# Tuning a nanobody against a Sulfuracidifex UPF0033 domain

The target is a UPF0033 domain-containing protein from Sulfuracidifex.

Target sequence: MRSEVNLVGLCCSVPQLIVYSKVKKMKDNDVLEVVVERGSSQEQDVVMVIKKFGIDLVYSDEGDLRRYVIELPKARPRGLP

Starting nanobody, numbered sequentially rather than by an antibody scheme: QVQLQESGGGLVQAGGSLRLSCAASGRTDNIEFTGWFRQAPGKEREFVAAVDHEDGDFYNADSVKGRFTISRDNAKNTVSLQMNSLKPEDTAVYYCAAIPFDSETLDVYVYWGQGTQVTVSS

Co-folded model of the target and the binder:
């Protein structure tokens, strides 16, 4: 399932809580898109959460806005010892 | 449309305990998170603990894990923060927050309480 959340204008670690909760609930084929202002505290919060879950940083810029695209890592290869 | 009533702040010695409470009233059926944030002088307001009302999960900041416990009373729309083993660095204004999510606009809104001072002396 694809979902989106707009965090523009938020402060005070609120984006960290929201993104952490949404990523925790994601299933293998889900896509979560998160919109932030470039260089903002919202972006810092999003990046921190992405790194905490071990997810690759993927984003595109739209002027002053940055859209992060969050997907869970692909399943590990079968046969891992 | 959401009103937040906080209580429980005060002065306490290091190692002591306090319990904060936050009662929400008004239109509370669309609130996804209720929680606590704090702001020390000269610092940005930071997350402390929250409950996700959708699934009942609790979240704590790493700095307070093992010391602070969030709980809720659904019948009274009340969220409480039990703060144990308090340290001087926990000194801050603690704010209750109610955070609805609008699934149509994808916007997140925050209703803040007035704040309650917690002071931990050494």
């Amino acid at each position: 399932m694809r979902s989106e959340v707009n965090l523009v204008g938020l402060c005070c670690s609120v984006p960290q809580l929201i993104v952490y909760s949404k990523v925790k609930k994601m299933k293998d084929n889900d896509v979560l898109e998160v919109v932030v202002e470039r260089g903002s505290s919202q972006e810092q919060d999003v990046v921190m959460v992405i790194k905490k879950f071990g997810i690759d940083l993927v984003y595109s810029d739209e002027g002053d806005l940055r859209r992060y695209v969050i997907e869970l890592p692909k399943a590990r290869p079968r046969g891992l010892p | 449309q959401v009103q937040l009533q906080e209580s429980g702040g005060g002065l306490v010695q290091a190692g002591g305990s306090l319990r904060l409470s936050c009662a929400a009233s008004g239109r509370t059926d669309n609130i996804e998170f209720t929680g606590w944030f704090r702001q020390a002088p000269g610092k940005e307001r930071e997350f402390v603990a929250a409950v996700d009302h959708e699934d009942g999960d609790f979240y704590n900041a790493d700095s307070v894990k093992g010391r602070f416990t969030i709980s809720r009373d659904n019948a009274k729309n009340t969220v409480s923060l039990q703060m144990n083993s308090l340290k001087p660095e926990d000194t801050a204004v603690y704010y209750c927050a109610a955070i609805p999510f609008d699934s149509e606009t994808l916007d997140v809104y925050v209703y803040w309480g007035q704040g309650t001072q917690v002071t931990v002396s050494s």

All structures and binding effects described here are computed predictions, not measurements.

## The hydrophobic center and its rim

Problem: The first candidate combines A to M at position 50, in the binder's CDR2, with V to W at position 110, in CDR3. A50 rests on target L17 and V110 on target V14, both helix residues. Is this variant predicted to be a stronger binder?

Solution: No, it is predicted to be far weaker, and the starting design stays. No reliable bound pose emerges. Larger side chains probably crowd this hydrophobic patch, though either mutation could be responsible.

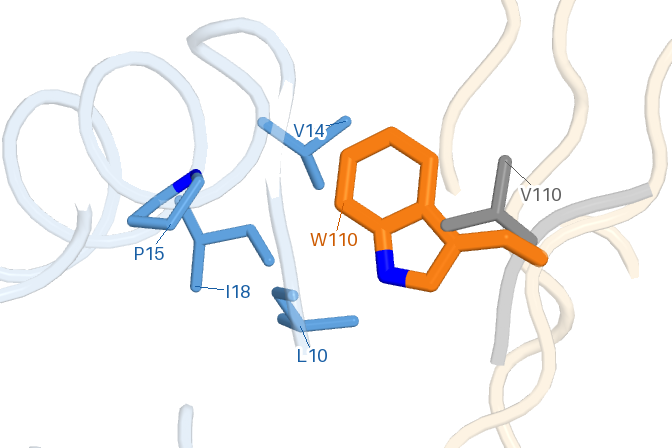
V to W at position 110, laid onto the earlier pose, with the old side chain gray, the new one orange and target L10, V14, P15 and I18 blue. Throughout, dashed lines are the polar contacts of just the one model drawn; the text counts only contacts that most of the models share.

Problem: In CDR2, E54 forms a salt bridge with target K25, and D57 grazes target K24. What happens to predicted affinity with E to L at position 54 and D to I at position 57?

Solution: Predicted affinity holds steady, and neither mutation is kept. Neither new side chain makes lasting contact, and binder F37 leaves target S13. The salt bridge from E54 seems dispensable, perhaps because binder D52 and D55 also pair with that lysine.

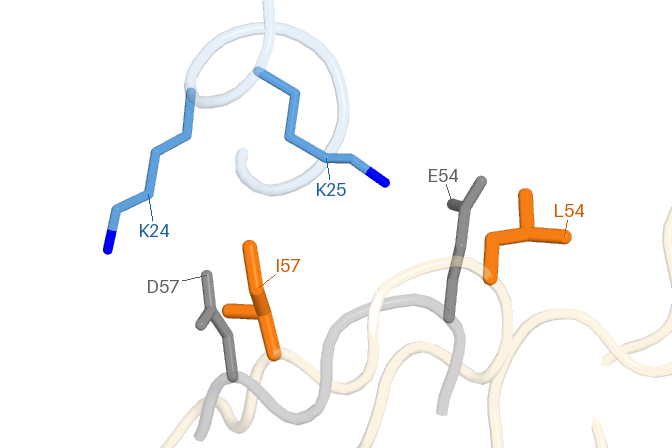
E to L at position 54 and D to I at position 57, with target K24 and K25.

Problem: I99, in CDR3, lightly brushes target V14, L17 and I18. Does a variant with I to H at position 99 retain, exceed or fall short of the starting design's predicted binding?

Solution: It falls far short in the prediction and is dropped. The binder has no dependable placement. A polar ring probably suits this greasy surface poorly, even where isoleucine makes little contact.

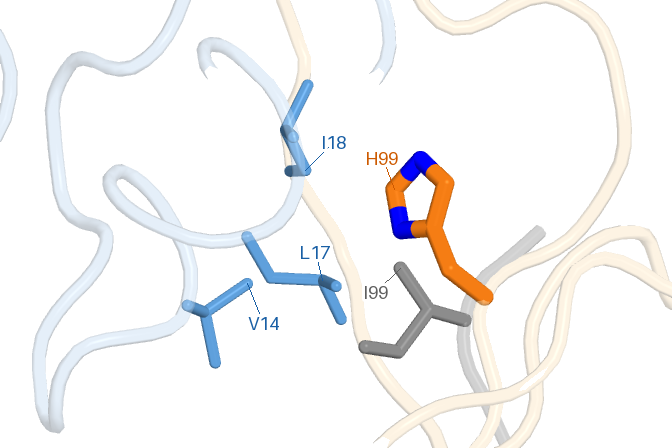
I to H at position 99, laid onto the earlier pose beside target V14, L17 and I18.

Problem: F101, in CDR3, lies against target V5, a strand residue. Does F to E at position 101 give a stronger predicted binder?

Solution: No, it is predicted to bind about as well, so F101 stays. The glutamate finds no stable partner, while binder E32 gains a salt bridge to target K25. Either the ring contributes little or the new bridge offsets its loss.

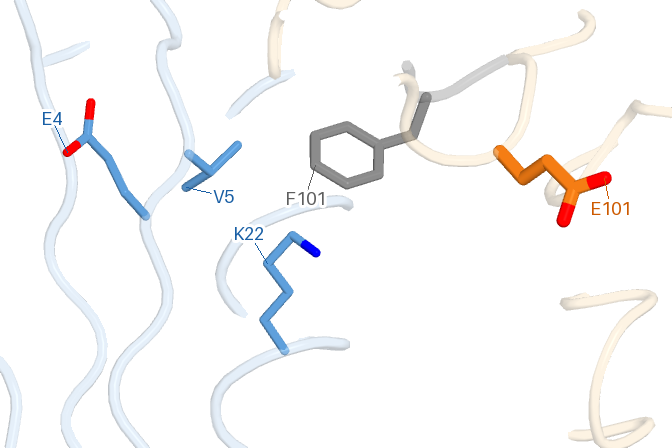
F to E at position 101, with target E4, V5 and K22.

Problem: F33, in CDR1, covers target L17, I18 and S21. D52, in CDR2, hydrogen-bonds to target S21 and forms a salt bridge with K25. How does predicted affinity respond to F to Y at position 33 plus D to L at position 52?

Solution: Predicted affinity falls sharply, and both mutations are discarded. No trustworthy complex emerges. Tyrosine may bury a hydroxyl among nonpolar groups, and leucine cannot make aspartate's polar bonds, but the two effects cannot be separated.

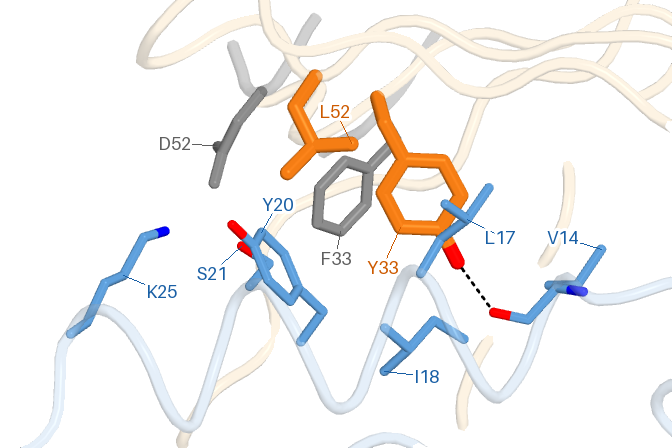
F to Y at position 33 and D to L at position 52, with target L17, I18, S21 and K25.

Problem: Binder F33 sits on target L17, I18 and S21, and binder D55 pairs with target K25. With F to S at position 33 and D to G at position 55, does predicted binding match, exceed or fall short of the best design so far?

Solution: It falls far short in the prediction, and neither mutation is kept. The binding pose becomes uncertain. Serine plausibly leaves a hollow over the target's helix, although losing the aspartate may also matter.

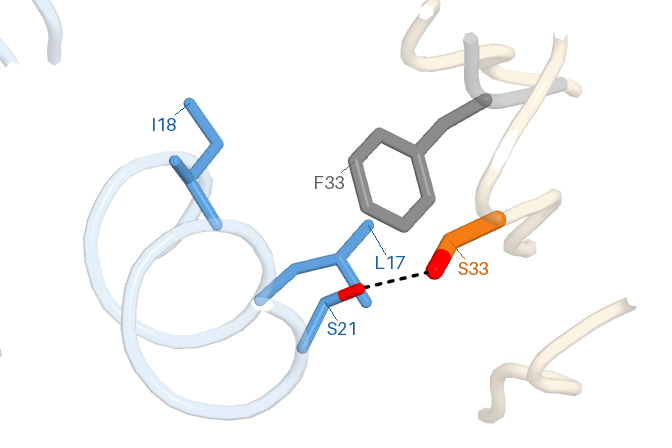
F to S at position 33, with target L17, I18 and S21.

Problem: Y59, in CDR2, lies across target L17, Y20 and S21 and hydrogen-bonds to that serine. Is the variant with Y to K at position 59 predicted to bind more strongly?

Solution: No, it is predicted to bind about as well, and Y59 stays. Lysine still touches target L17 and Y20, suggesting that its carbon chain partly replaces the ring. Binder I99 settles onto target V14, while binder F37 loses target S13 and binder W112 loses target C12 and V14.

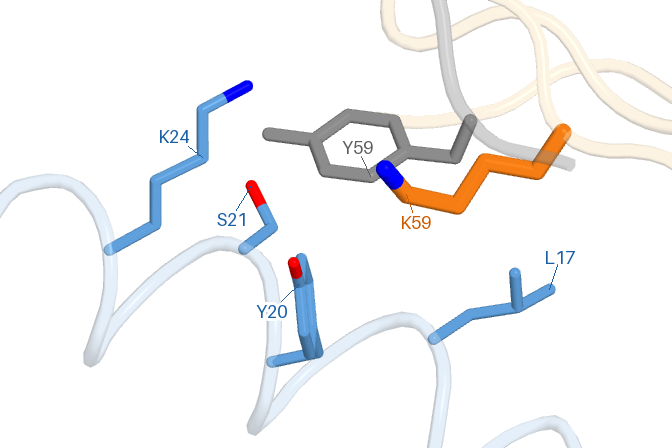
Y to K at position 59, with target L17, Y20, S21 and K24.

## The target's strand and lysine patch

Problem: L106, in CDR3, leans on target E4 and shares a backbone hydrogen bond with target N6. What happens to predicted affinity when L to G at position 106 is introduced?

Solution: Predicted affinity rises greatly, making this the best design so far. The backbone bond survives. Binder E32 gains a salt bridge to target K25, and binder F101 reaches target K22. The binder gives up the D55 bridge to target K25, the D107 hydrogen bond to target N6 and the F37 contact with target S13. Glycine's small size and flexibility may let the loop meet the strand with less strain.

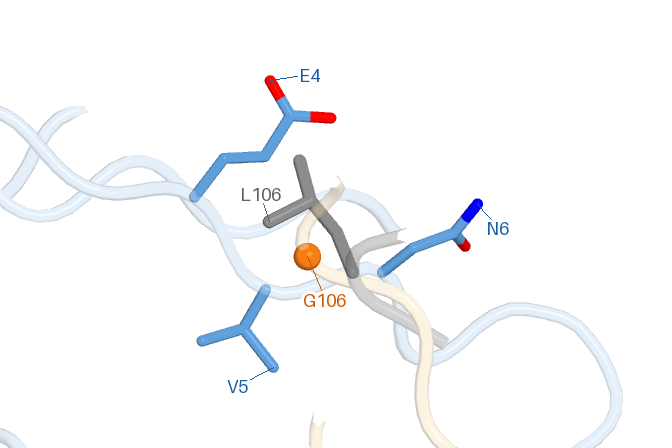
L to G at position 106, with target E4, V5 and N6.

Problem: With G106 carried forward, binder D52 still bonds to target S21 and K25, while binder D55 only skims target K24 and K25. Does D to Y at position 52 with D to S at position 55 retain, exceed or fall short of this design's predicted binding?

Solution: The candidate falls far short in the prediction and is dropped. Tyrosine merely rests on target K25, serine makes no lasting contact, and binder E32 loses its bridge. Stripping negative charge from around the lysine is a likely cause.

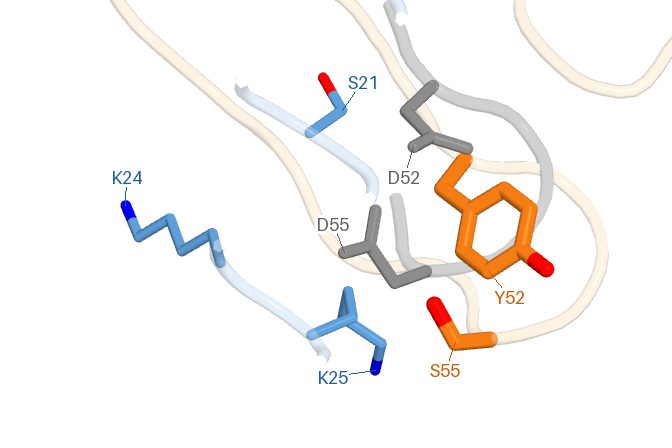
D to Y at position 52 and D to S at position 55, with target S21, K24 and K25.

Problem: Binder D52 engages target S21 and K25, and binder D57 now forms a salt bridge with target K24. Do D to E at position 52 and D to T at position 57 make a stronger predicted binder?

Solution: No, predicted binding is about the same, and neither is adopted. Glutamate keeps both polar bonds, suggesting that a longer acid is tolerated, while threonine only grazes target K24. Binder D55 replaces E32 in bridging to target K25, and binder I99 meets target V14.

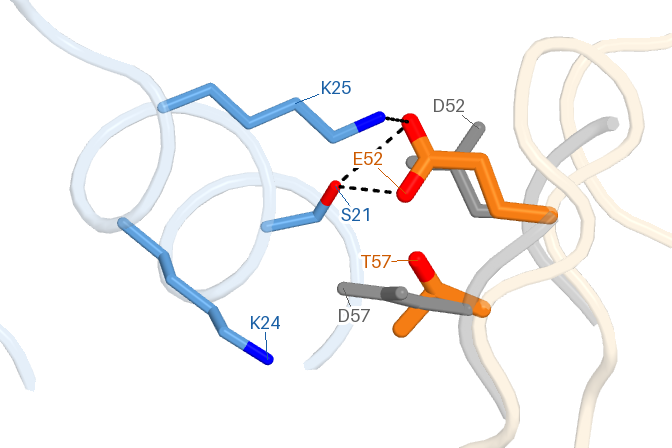
D to E at position 52 and D to T at position 57, with target S21, K24 and K25.

Problem: Binder D52 has its hydrogen bond to target S21 and its salt bridge to K25. What happens to predicted affinity with D to T at position 52 alone?

Solution: Predicted affinity falls, so D52 stays. Threonine scarcely reaches either partner, and binder E32 loses its bridge to target K25. Polarity alone appears insufficient here, as a carboxylate can both accept the hydrogen bond and balance the lysine's charge.

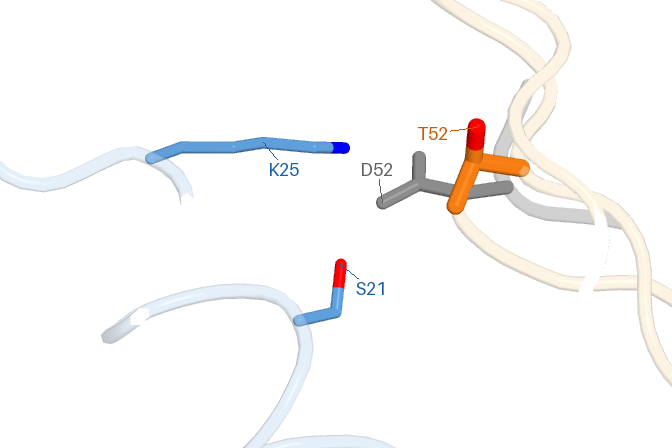
D to T at position 52, with target S21 and K25.

Problem: Binder I99 brushes target V14, L17 and I18, and binder G106 bonds to the backbone of target N6. With I to P at position 99 and G to T at position 106, does predicted binding match, exceed or fall short of the best design so far?

Solution: It falls far short in the prediction, and both mutations are dropped. The binder cannot be placed reliably. Proline and branched threonine each restrict the backbone, so either could distort CDR3.

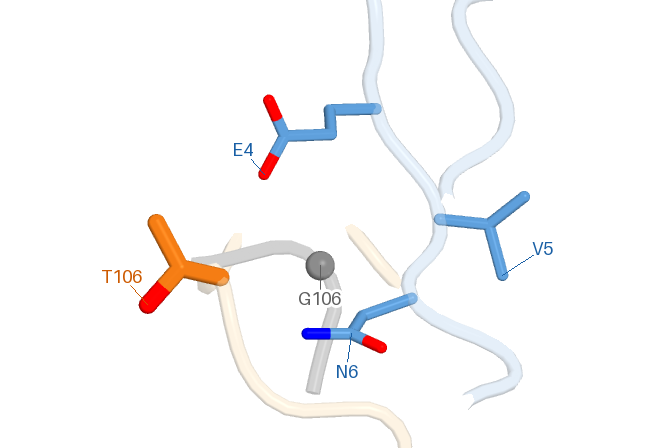
G to T at position 106, with target E4, V5 and N6.

Problem: Binder D57 pairs its charge with target K24. Is the variant with D to W at position 57 expected to be a stronger binder?

Solution: No, it is expected to bind about as well and is not kept. Tryptophan lies against target K24, and binder D55 takes over the salt bridge. Binder F37 and I99 gain contact with target C12 and V14 respectively, while binder E32 loses its bridge. Position 57 seems permissive, perhaps because a neighboring acid can step in.

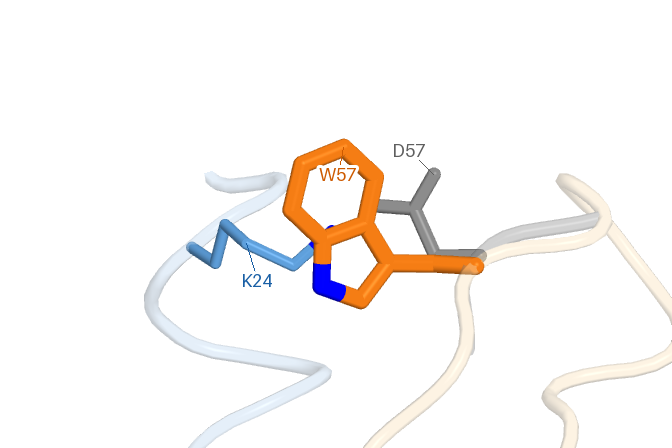
D to W at position 57, with target K24.

Problem: Binder G106 holds target N6 through a backbone hydrogen bond. What does G to P at position 106 do to predicted affinity?

Solution: Predicted affinity falls steeply, and glycine stays. No convincing pose remains. Proline has a constrained backbone and no amide hydrogen, either of which could disrupt pairing with the strand.

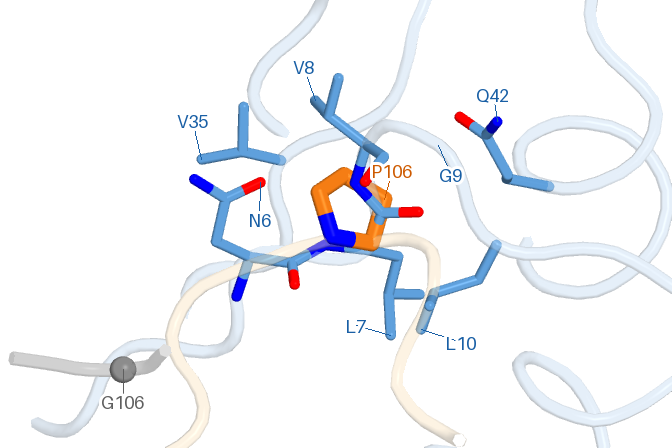
G to P at position 106, laid onto the earlier pose near target N6, L7, V8, G9 and L10.

Problem: Binder D55 skims target K24 and K25, and binder G106 bonds to target N6. Does D to E at position 55 with G to A at position 106 retain, exceed or fall short of the predicted binding of the best design so far?

Solution: The candidate falls short in the prediction and is set aside. Glutamate rests on target K25, and alanine keeps the backbone bond while adding contact with target E4 and V5. These contacts do not explain the loss, which could come from either mutation.

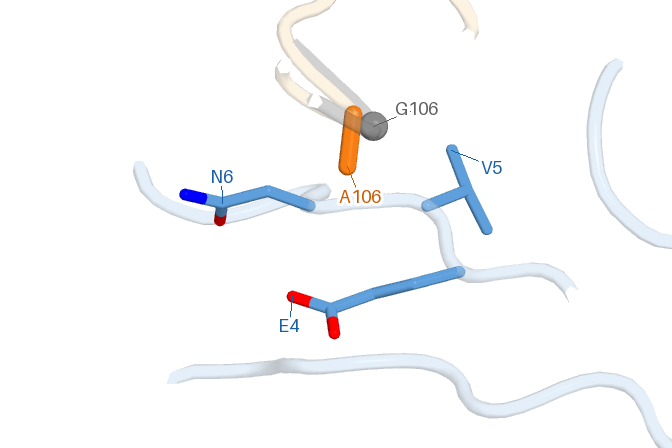
G to A at position 106, with target E4, V5 and N6.

Problem: Binder D55 again starts in glancing contact with target K24 and K25. Does D to Q at position 55 alone give a stronger predicted binder?

Solution: No, it is predicted to be weaker, so D55 stays. Glutamine lies against target K25 but carries no charge. Aspartate may help by attracting the two lysines even without a steady salt bridge.

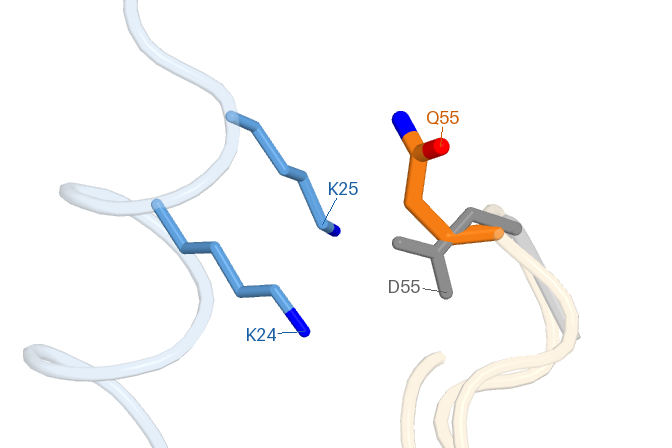
D to Q at position 55, with target K24 and K25.

## Around target L17 and I18

Problem: Binder A50 touches target L17, and binder G106 pairs with the backbone of target N6. What happens to predicted affinity with A to P at position 50 and G to H at position 106?

Solution: Predicted affinity falls sharply, and neither mutation is kept. Histidine preserves the backbone bond, touches target E4 and hydrogen-bonds to its backbone, but proline loses target L17. Binder F33 leaves target I18 and S21, binder D52 loses its hydrogen bond, and binder F58 meets target Q16, Y20 and K52. This suggests that the binder shifts on the helix, through either mutation or both.

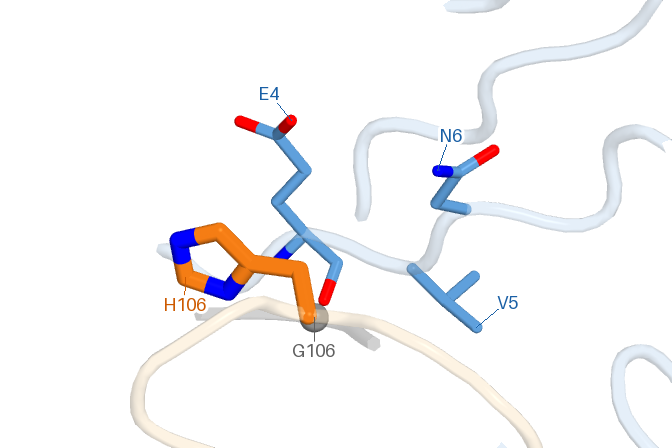
G to H at position 106, with target E4, V5 and N6.

Problem: The methyl group of binder A50 sits by target L17. With A to L at position 50, does predicted binding match, exceed or fall short of the best design so far?

Solution: It falls short in the prediction, and alanine stays. Leucine touches target L17, but binder F33 no longer does, and binder Y59 lets go of target S21. New contacts from binder E54 to target K25 and binder D55 to target K24 do not compensate. The extra bulk probably displaces its neighbors.

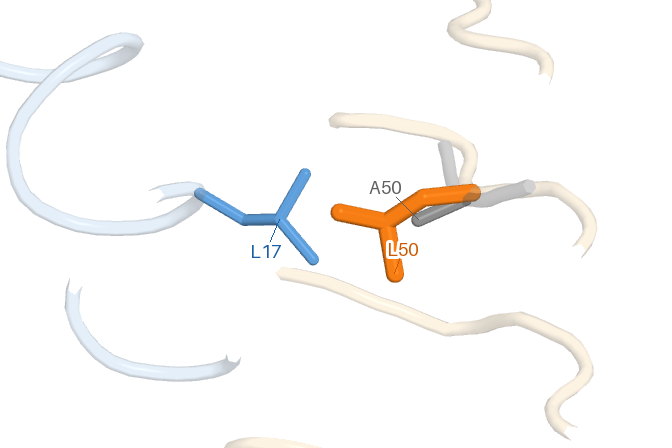
A to L at position 50, with target L17.

Problem: Binder D57 bridges to target K24, and binder F101 lies against target V5 and K22. Is a variant with D to S at position 57 and F to I at position 101 predicted to be a stronger binder?

Solution: Yes, it is predicted to be stronger, and both mutations are kept. Serine only grazes target K24, while isoleucine settles onto target I18. That hydrophobic pairing is a plausible source of the gain, since other candidates altered at position 57 hold steady, but neither mutation is tested alone.

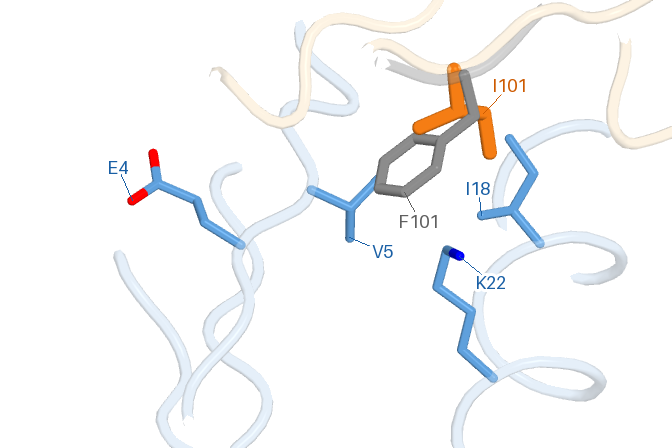
F to I at position 101, with target E4, V5, I18 and K22.

## What the target wants from a binder

The best design overall carries D to S at position 57, F to I at position 101 and L to G at position 106. It is predicted to bind far better than the start, with a confidently modelled interface.

Final sequence: QVQLQESGGGLVQAGGSLRLSCAASGRTDNIEFTGWFRQAPGKEREFVAAVDHEDGSFYNADSVKGRFTISRDNAKNTVSLQMNSLKPEDTAVYYCAAIPIDSETGDVYVYWGQGTQVTVSS

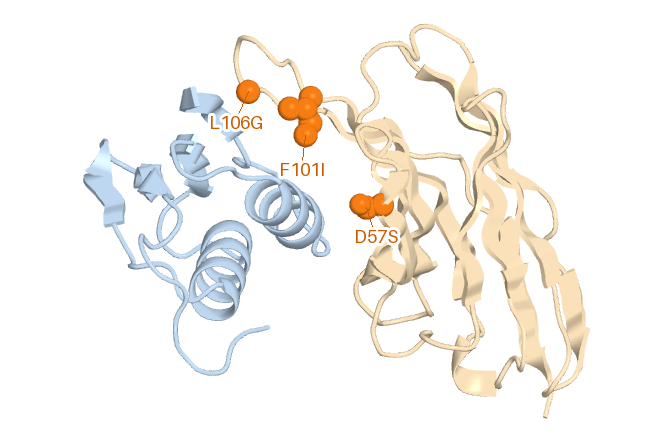
The final complex, with the target pale blue, the binder pale orange and the side chains that differ from the start as orange spheres.

The predictions favor a snug hydrophobic cover for target V14, L17 and I18, supplied by binder F33, F37, F47, A50, I101 and V108. They favor keeping phenylalanine at position 33, a small residue at 50 and a nonpolar one at 99. Binder Y59 extends the cover to target Y20, although lysine does about as well.

Beside this patch, the predictions favor acids facing the target's lysines. Binder position 52 does best with aspartate or glutamate to engage target S21 and K25, and position 55 prefers aspartate to glutamine. Binder E32 bridges to target K22 and K25, while binder positions 54 and 57 are forgiving. At the strand, the favored arrangement is glycine at binder position 106, bonded through its backbone to target N6.

The predictions argue against crowding the hydrophobic center, putting histidine at binder position 99, removing the charge at 52 or placing proline at 106. Extra contacts alone do not ensure stronger predicted binding, and the largest gain here comes from removing a side chain.